Minibinder notes: a DUF2164 family protein from Cupriavidus

Target, a DUF2164 family protein (possibly one domain of a longer chain): MHNDKFDLIQFSSAVRDLLDSELQVSVGNMEVVPFAEKLYKLVRSHAYNEGVLDAKRVMERKLADVSEQLDILLQYE

Starting minibinder, 89 residues: MKKLSEKFKKKIERQIKRSRETEMAMKATLPFIKAFAGDEQEEELKEIEKEMQKLIRLQRKLDRLAEAIISGDPEKVKEARKDVIEELS

Computed backbone of the complex, before any changes:
């Protein structure tokens, strides 16, 4: 239930509302849609990178566990 | 087959449990990464999945070897050890 259903127009409207409510910046639809698209891509890229970093940490922990198991299990041959 | 100390047996059992927890944690990272991957990251994502599957496969073979050692069945140990060695080559 993600990314394939991304609604840029709805997201842009939310961004416009946030700019107005939080920063007192009033922008038109012509301006906000390209900005919101760039913001979405920026956030999505960061979320992907954070996910990859998490996977790397877990894989490194798994590799350390595997190395310890090899030392233990093969030495009792 | 050498006799197992109780300390060694408990260490192996603890590692099997940790192995399952780590596998679950590793698998859980993939849906999040896939949710945010764009077209330009597709090849990197495929490589990550491939490396994870290699680790999972190796870990499962090590778990089988550990279980065989605890069971004391020398034929199970022999076969599980062969599987681990083949996976590493």
């Amino acid at each position: 239930m993600h990314n394939d259903k991304f609604d840029l127009i709805q997201f842009s409207s939310a961004v416009r509302d946030l700019l107005d409510s939080e920063l007192q910046v009033s922008v038109g639809n012509m301006e906000v849609v390209p900005f919101a698209e760039k913001l979405y891509k920026l956030v999505r890229s960061h979320a992907y990178n954070e996910g990859v970093l998490d996977a790397k940490r877990v894989m490194e922990r798994k590799l350390a566990d595997v190395s310890e198991q090899l030392d233990i299990l093969l030495q009792y041959e | 087959m050498k006799k197992l100390s109780e300390k060694f047996k408990k260490k192996i059992e603890r590692q099997i449990k940790r192995s399952r927890e780590t596998e679950m944690a590793m698998k859980a990272t993939l849906p999040f990464i896939k949710a945010f991957a764009g077209d330009e990251q597709e090849e990197e994502l495929k490589e990550i999945e491939k490396e994870m599957q290699k680790l999972i496969r190796l870990q499962r073979k090590l778990d089988r070897l550990a279980e065989a050692i605890i069971s004391g069945d020398p034929e199970k140990v022999k076969e599980a050890r062969k599987d681990v060695i083949e996976e590493l080559s």

The site is mostly helical, running from the target's R44 to L74, with Y76 and E77 in a loop beyond. It mixes greasy residues (V58, M59, V66, L70, I72, L73) with charged ones (R44, R61, K62, D65, E68), and Y48 offers both a ring and a hydroxyl. The binder is a three-helix protein. In the starting model, helix 1 supplies F8, I12, M26, F32, I33 and F36, while R18 forms a salt bridge with the target's D65. Helix 2 adds I48, M52, L55, L58, L62 and L65 along the same surface, and E44 hydrogen-bonds to the target's Y48. Helix 3 contributes mainly L88, against the target's L70.

The structures here are computed models, and every effect on binding is a calculated estimate; nothing has been measured in the lab. Each step applies one or two swaps to the parent sequence, meaning the best-ranked design so far.

Step 1 is T29I, in the middle of helix 1. This swap is predicted to be severely damaging, so the parent sequence stays as it is. T29 rests against the target's A55, and the model finds no settled placement for I29. Isoleucine is bulkier than threonine and lacks its hydroxyl, so crowding beside A55 is a possible reason.

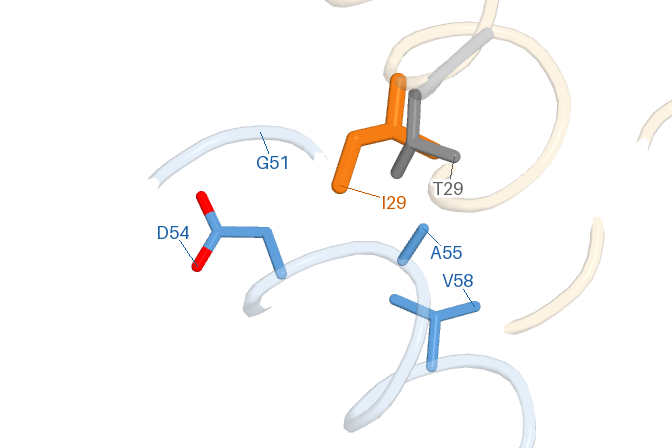
Close-up of T29I, with the old side chain in gray, the new one in orange, and target residues G51, D54, A55 and V58 in blue. In every panel, a dashed line is a polar contact in that particular model; the text counts only contacts that most of the models share.

Step 2 joins two helix 1 swaps, T22I + A25E. The pair is more likely to bind, by the model, and becomes the new parent sequence. T22 touches the target's K62; I22 reaches both K62 and D65. A25 makes only slight contact with V58, whereas E25 packs against V58 and forms a salt bridge with R61. The opposite charges of E25 and R61 offer a plausible reason, but the swaps arrive together and their shares can't be separated.

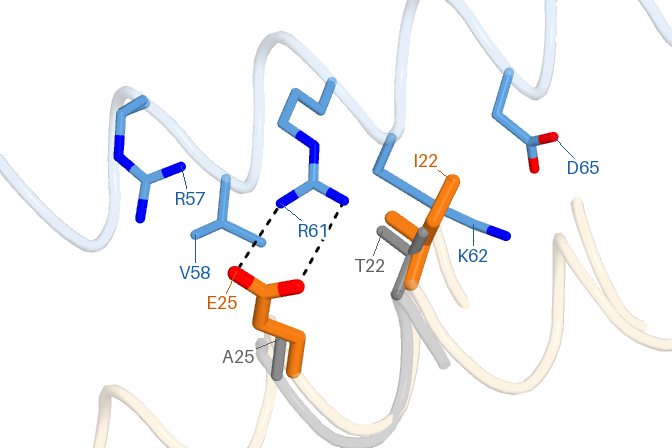
Close-up of T22I + A25E, showing target residues R57, V58, R61, K62 and D65.

Step 3 is F32Q + L62S, tried on the parent that now carries I22 and E25. Binding is predicted to hold about level, and the parent sequence is kept. F32 packs on the target's A47 and G51; Q32 keeps G51 and hydrogen-bonds to the backbone of A47. On helix 2, L62 covers V66, Q69 and L70, while S62 keeps L70 and hydrogen-bonds to Q69. New polar contacts may make up for the lost greasy ones.

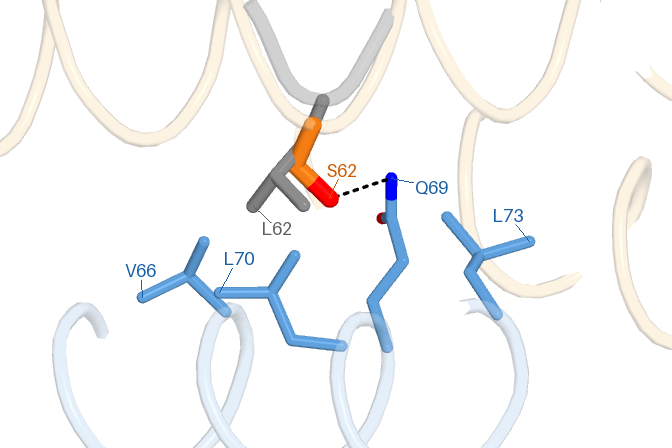
Close-up of L62S, showing target residues V66, Q69, L70 and L73.

Step 4 is K2R, in the loop before helix 1. It is predicted to be tolerated, with no real change, so the parent sequence stands. K2 lightly brushes the target's Q75, Y76 and E77, and R2 only Y76. Both side chains are positively charged and sit at the fringe, which probably explains the small effect.

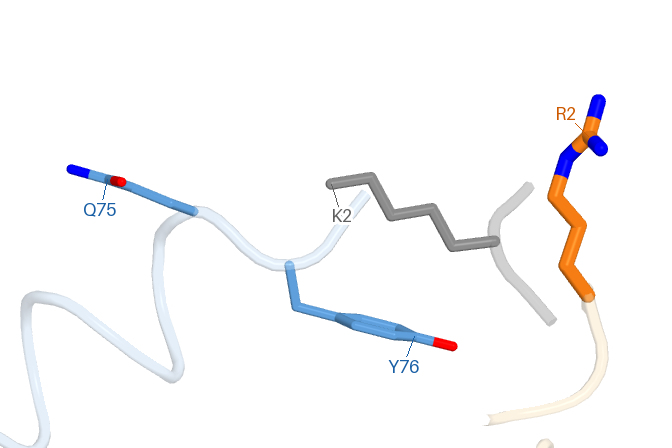
Close-up of K2R, showing target residues Q75 and Y76.

Step 5 is Q41E + E42L, at the start of helix 2. The pair is expected to be a far weaker binder and is not carried forward. Q41 packs on the target's Y48, and E42 has a faint contact with the target's M1. Neither E41 nor L42 settles into a dependable position in the model. The contacts don't say which swap does the harm.

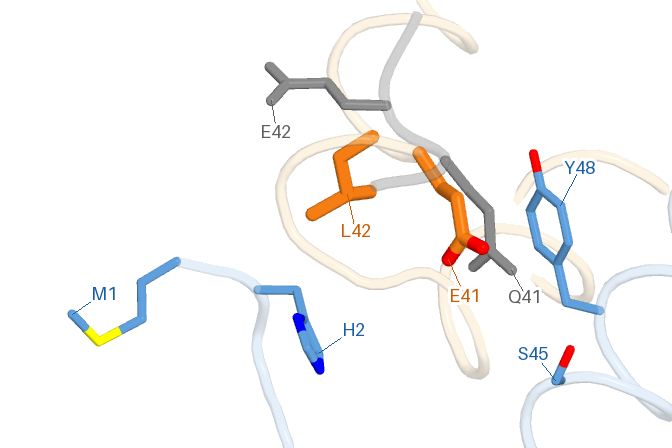
Close-up of Q41E + E42L, showing target residues M1, H2, S45 and Y48.

Step 6 is T29I + E51A, pairing helix 1 with helix 2. It underperforms the parent sequence heavily in silico, and the parent is kept. This time I29 does find a place, touching the target's D54, A55 and V58 where T29 touches A55 alone. A51 grazes M59 much as E51 does. More contact clearly doesn't guarantee a better prediction; strain around the bulkier I29 could be involved, but the model doesn't show it directly.

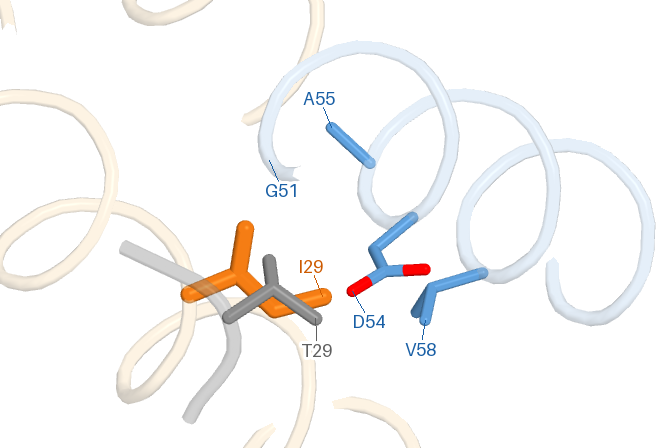
Close-up of T29I from the T29I + E51A pair, showing target residues G51, D54, A55 and V58.

Step 7 is E51L + L65M, both on helix 2. The pair is less likely to bind, by the model, and the parent sequence remains. L51 still only grazes the target's M59, and M65 stays packed on L73, as L65 was. Nearby, the binder's A66 loses its contact with L73, and S19 loses hydrogen bonds to D65 and Q69. Those S19 bonds also vanish in step 3 at no cost, so they are a poor explanation, and the two swaps can't be told apart.

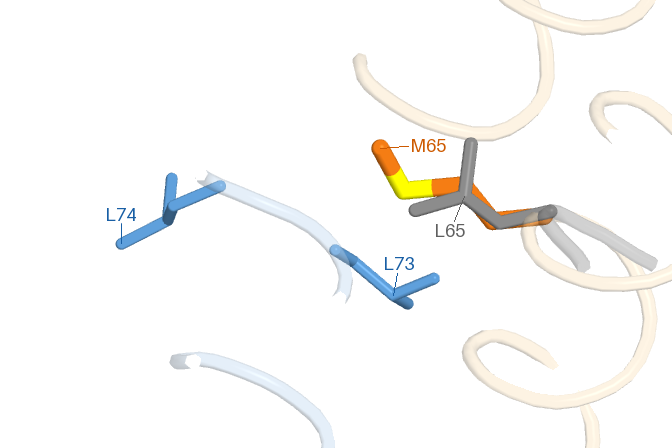
Close-up of L65M, showing target residues L73 and L74.

Step 8 is F32Q + L65I. Predicted binding is essentially unchanged, and the parent sequence carries on. As in step 3, Q32 swaps ring packing on the target's A47 for a hydrogen bond to that residue's backbone, while holding on to G51. I65 packs on L73 just as L65 does. Leucine and isoleucine are equal in size and similarly greasy, which fits the flat result.

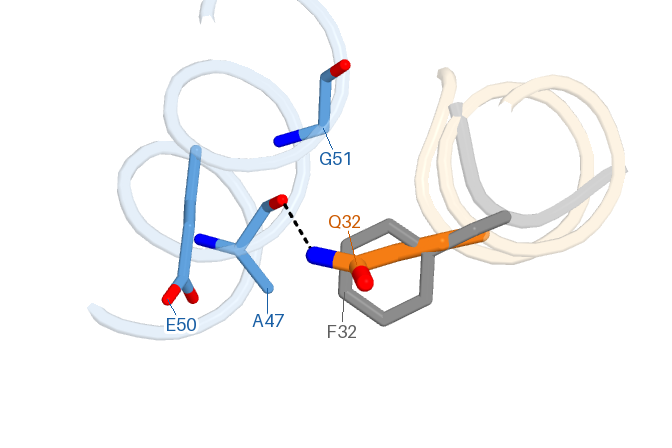
Close-up of F32Q, showing target residues A47, E50 and G51.

Step 9 is Q15S + V77A, on helices 1 and 3. It is predicted to be tolerated, neither helping nor hurting noticeably, and the parent sequence is retained. Q15 packs on the target's Q69, whereas S15 hydrogen-bonds to Q69 through both its side chain and its backbone. V77 of the binder only skims the target's E77, and A77 leaves it altogether. Serine's polarity probably suits Q69 well enough to offset its smaller size.

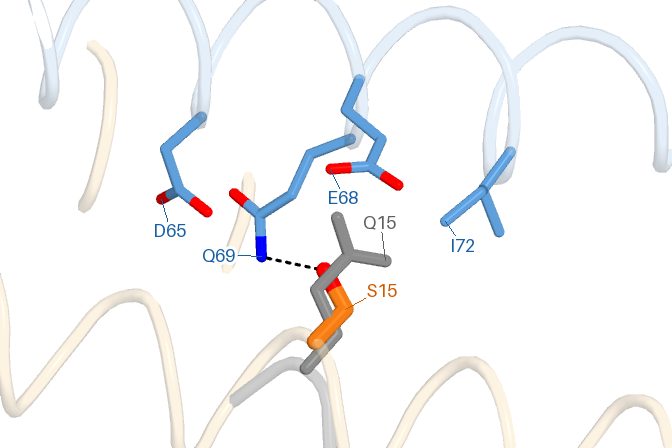
Close-up of Q15S, showing target residues D65, E68, Q69 and I72.

Step 10 is E44A + E51Q, on helix 2. This pair is expected to be a weaker binder, and the parent sequence stays. E44 both packs on the target's Y48 and hydrogen-bonds to it; A44 is left with a slight touch. Q51 meets M59 as faintly as E51 does. Losing the polar partner for Y48 is a reasonable suspect, though the pairing leaves the blame shared.

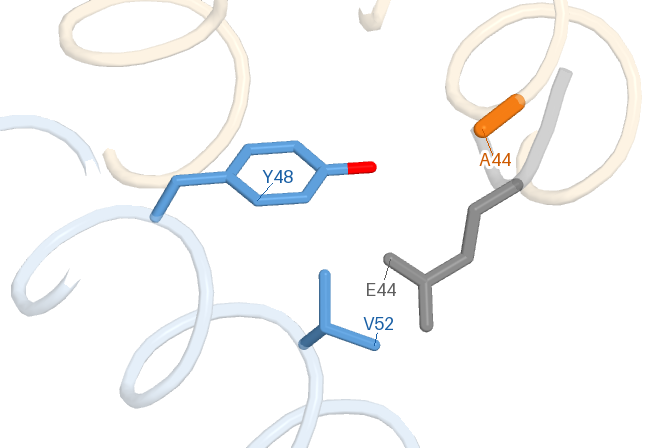
Close-up of E44A, showing target residues Y48 and V52.

Step 11 is E42M, a single swap near the start of helix 2. It is predicted to diminish binding sharply, so the parent sequence is unchanged. E42 has only a faint contact with the target's M1, and M42 has no lasting one. So small a loss doesn't explain so large a drop. The negative charge may matter in a way the listed contacts miss.

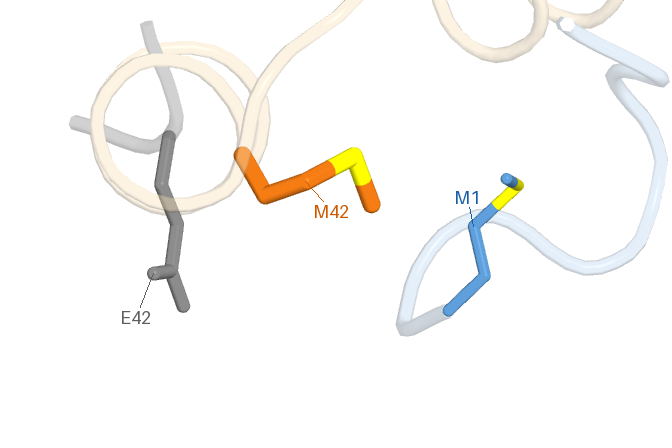
Close-up of E42M, showing target residue M1.

Step 12 is F36Y + Q59A. The outcome is a near tie in the model, and the parent sequence is kept. F36, at the end of helix 1, packs on the target's R44, A47 and Y48, and Y36 keeps all three. Q59, on helix 2, hydrogen-bonds to K62 and Q69; A59 can't, and only skims K62 and V66. Tyrosine keeps the aromatic ring, which likely explains why those contacts persist.

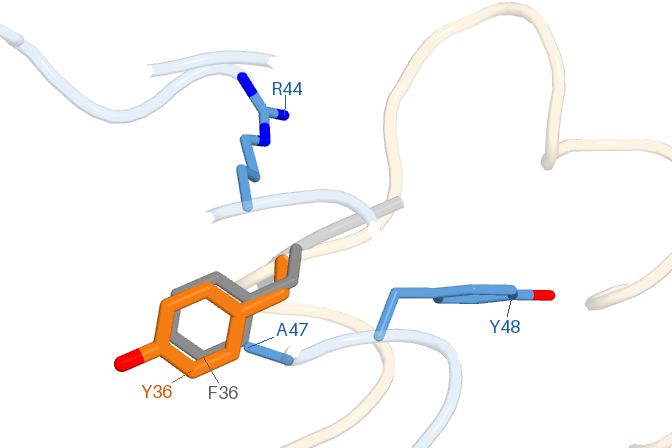
Close-up of F36Y, showing target residues R44, A47 and Y48.

Step 13 is F36N, alone. It is predicted to boost binding and becomes the new parent sequence. N36 keeps the target's A47 and Y48 but gives up side-chain packing on R44. In its place, the backbones of the binder's A35 and A37 hydrogen-bond to R44. Asparagine is smaller than phenylalanine or tyrosine, and polar, so it may leave room for this closer approach.

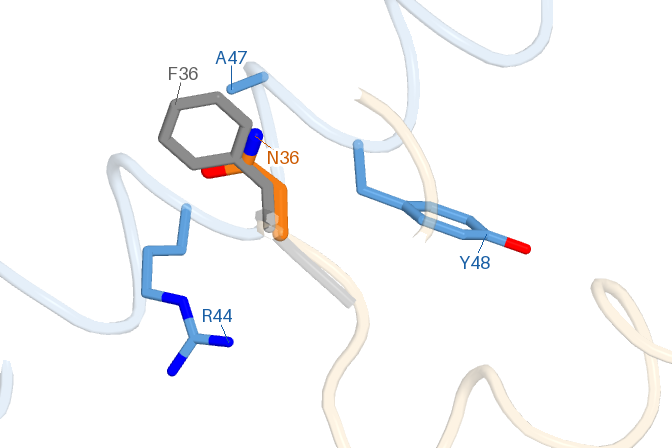
Close-up of F36N, showing target residues R44, A47 and Y48.

Step 14 is E25M + E44Y, tried on the parent that now also carries N36. The pair is predicted to be highly damaging, and the parent sequence stays. E25 has a salt bridge to the target's R61, and E44 a hydrogen bond to Y48. Neither M25 nor Y44 takes up a reliable position. Both swaps remove a negative charge, a likely cost beside R61 at least, but the result can't be divided between them.

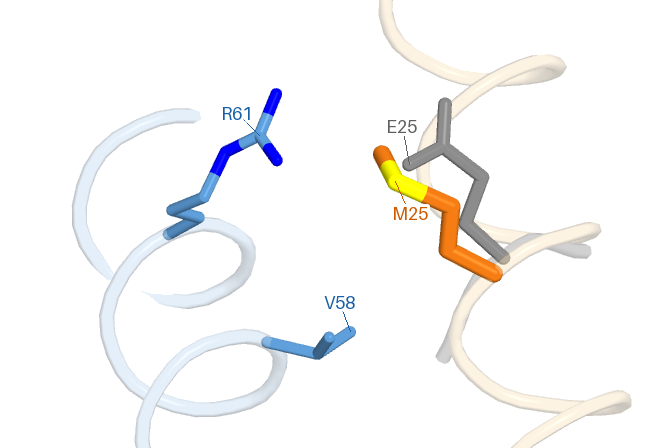
Close-up of E25M, showing target residues V58 and R61.

Step 15 is L88I, on helix 3. In silico it performs on a par with the parent sequence, which is kept. L88 packs on the target's L70, and I88 does the same. The two side chains match in size and greasiness, so a flat outcome is unsurprising.

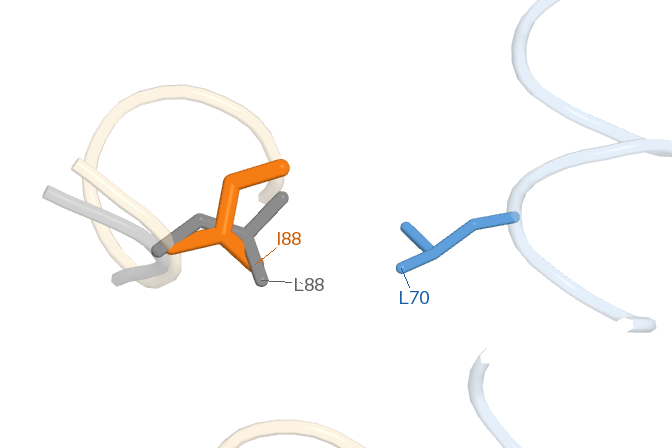
Close-up of L88I, showing target residue L70.

Step 16 is T29I alone, now beside I22, E25 and N36. The swap is expected to make a weaker binder, and the parent sequence is unchanged. I29 touches the target's D54, A55 and V58, against A55 alone for T29. The added contacts bring no predicted gain; as before, bulk at this position is a possible cause rather than a demonstrated one.

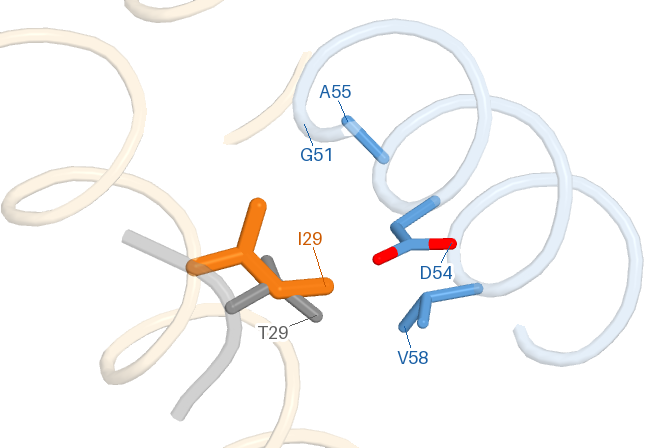
Close-up of T29I in the later parent sequence, showing target residues G51, D54, A55 and V58.

Step 17 is E44L, a single swap on helix 2. It is much less likely to bind, by the model, and the parent sequence holds. E44 hydrogen-bonds to the target's Y48 and packs on it; L44 barely reaches it. Leucine is greasy and can't form that hydrogen bond, which probably accounts for part of the loss.

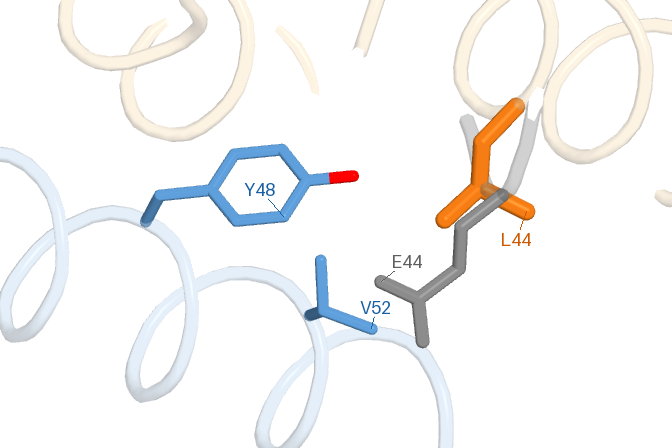
Close-up of E44L, showing target residues Y48 and V52.

Step 18 is E43P, also on helix 2. It is predicted to be tolerated, with no meaningful shift, and is not carried forward. Neither E43 nor P43 has a lasting contact with the target. Proline often disrupts helices, but it is easier to accommodate near a helix start, where this residue sits.

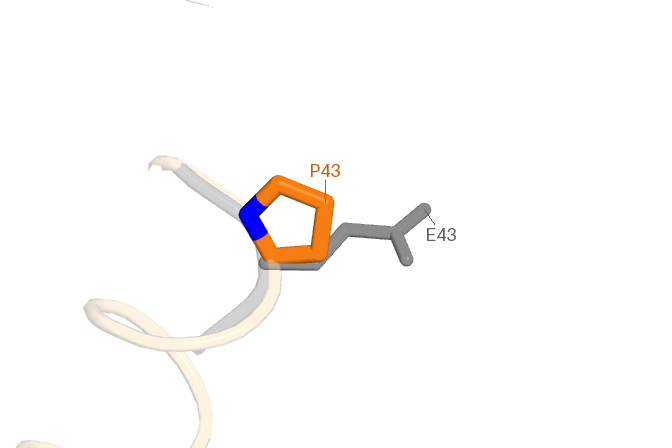
Close-up of E43P, where no target residue is near enough to be drawn.

The best design overall is the parent sequence from step 13, which carries T22I + A25E + F36N. It is predicted to be a far stronger binder than the starting design, though whether it binds in reality is unknown.

Best design: MKKLSEKFKKKIERQIKRSREIEMEMKATLPFIKANAGDEQEEELKEIEKEMQKLIRLQRKLDRLAEAIISGDPEKVKEARKDVIEELS

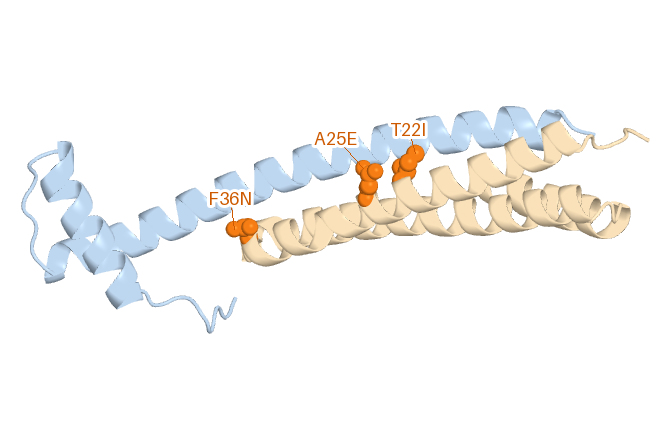
The whole final complex, with the target in pale blue, the binder in pale orange, and the side chains that differ from the start as orange spheres.

What the predictions favor is a long greasy face with well-placed polar contacts around it. On helix 1, F8, I12, M26 and I33 pack along the target from I72 and Y76 down to Y48, and on helix 2, I48, M52, L55 and L58 cover V52, M59, K62 and V66. None of these is swapped here, so their importance is inferred from the modelled contacts alone.

The charged and polar contacts are more instructive. Position 44 wants glutamate, facing the target's Y48: leucine alone is predicted to be very costly, and alanine and tyrosine both appear in losing pairs. Position 25 favors glutamate opposite R61, and position 22 favors isoleucine beside K62 and D65, although those two gains come as a pair. Position 36 favors asparagine near R44, A47 and Y48, while tyrosine there, paired with Q59A, changes nothing. Position 42 should stay glutamate, even though its contacts don't explain why.

Position 29 should stay threonine. Isoleucine is predicted to hurt in every background tried, even when it touches more of the target, so adding grease next to A55 is best avoided.

Other positions look forgiving. Isoleucine replaces L88 without predicted loss, as does arginine at K2 and proline at E43. Glutamine at 32, serine at 15 or 62, isoleucine at 65 and alanine at 59 or 77 are also tolerated, but only in pairs, where one effect could mask another. Positions 41 and 51 remain open, since their swaps appear only in losing pairs. The broader lesson is to match charge and polarity at Y48 and R61, keep the greasy face, and not to count extra contacts as a gain in themselves.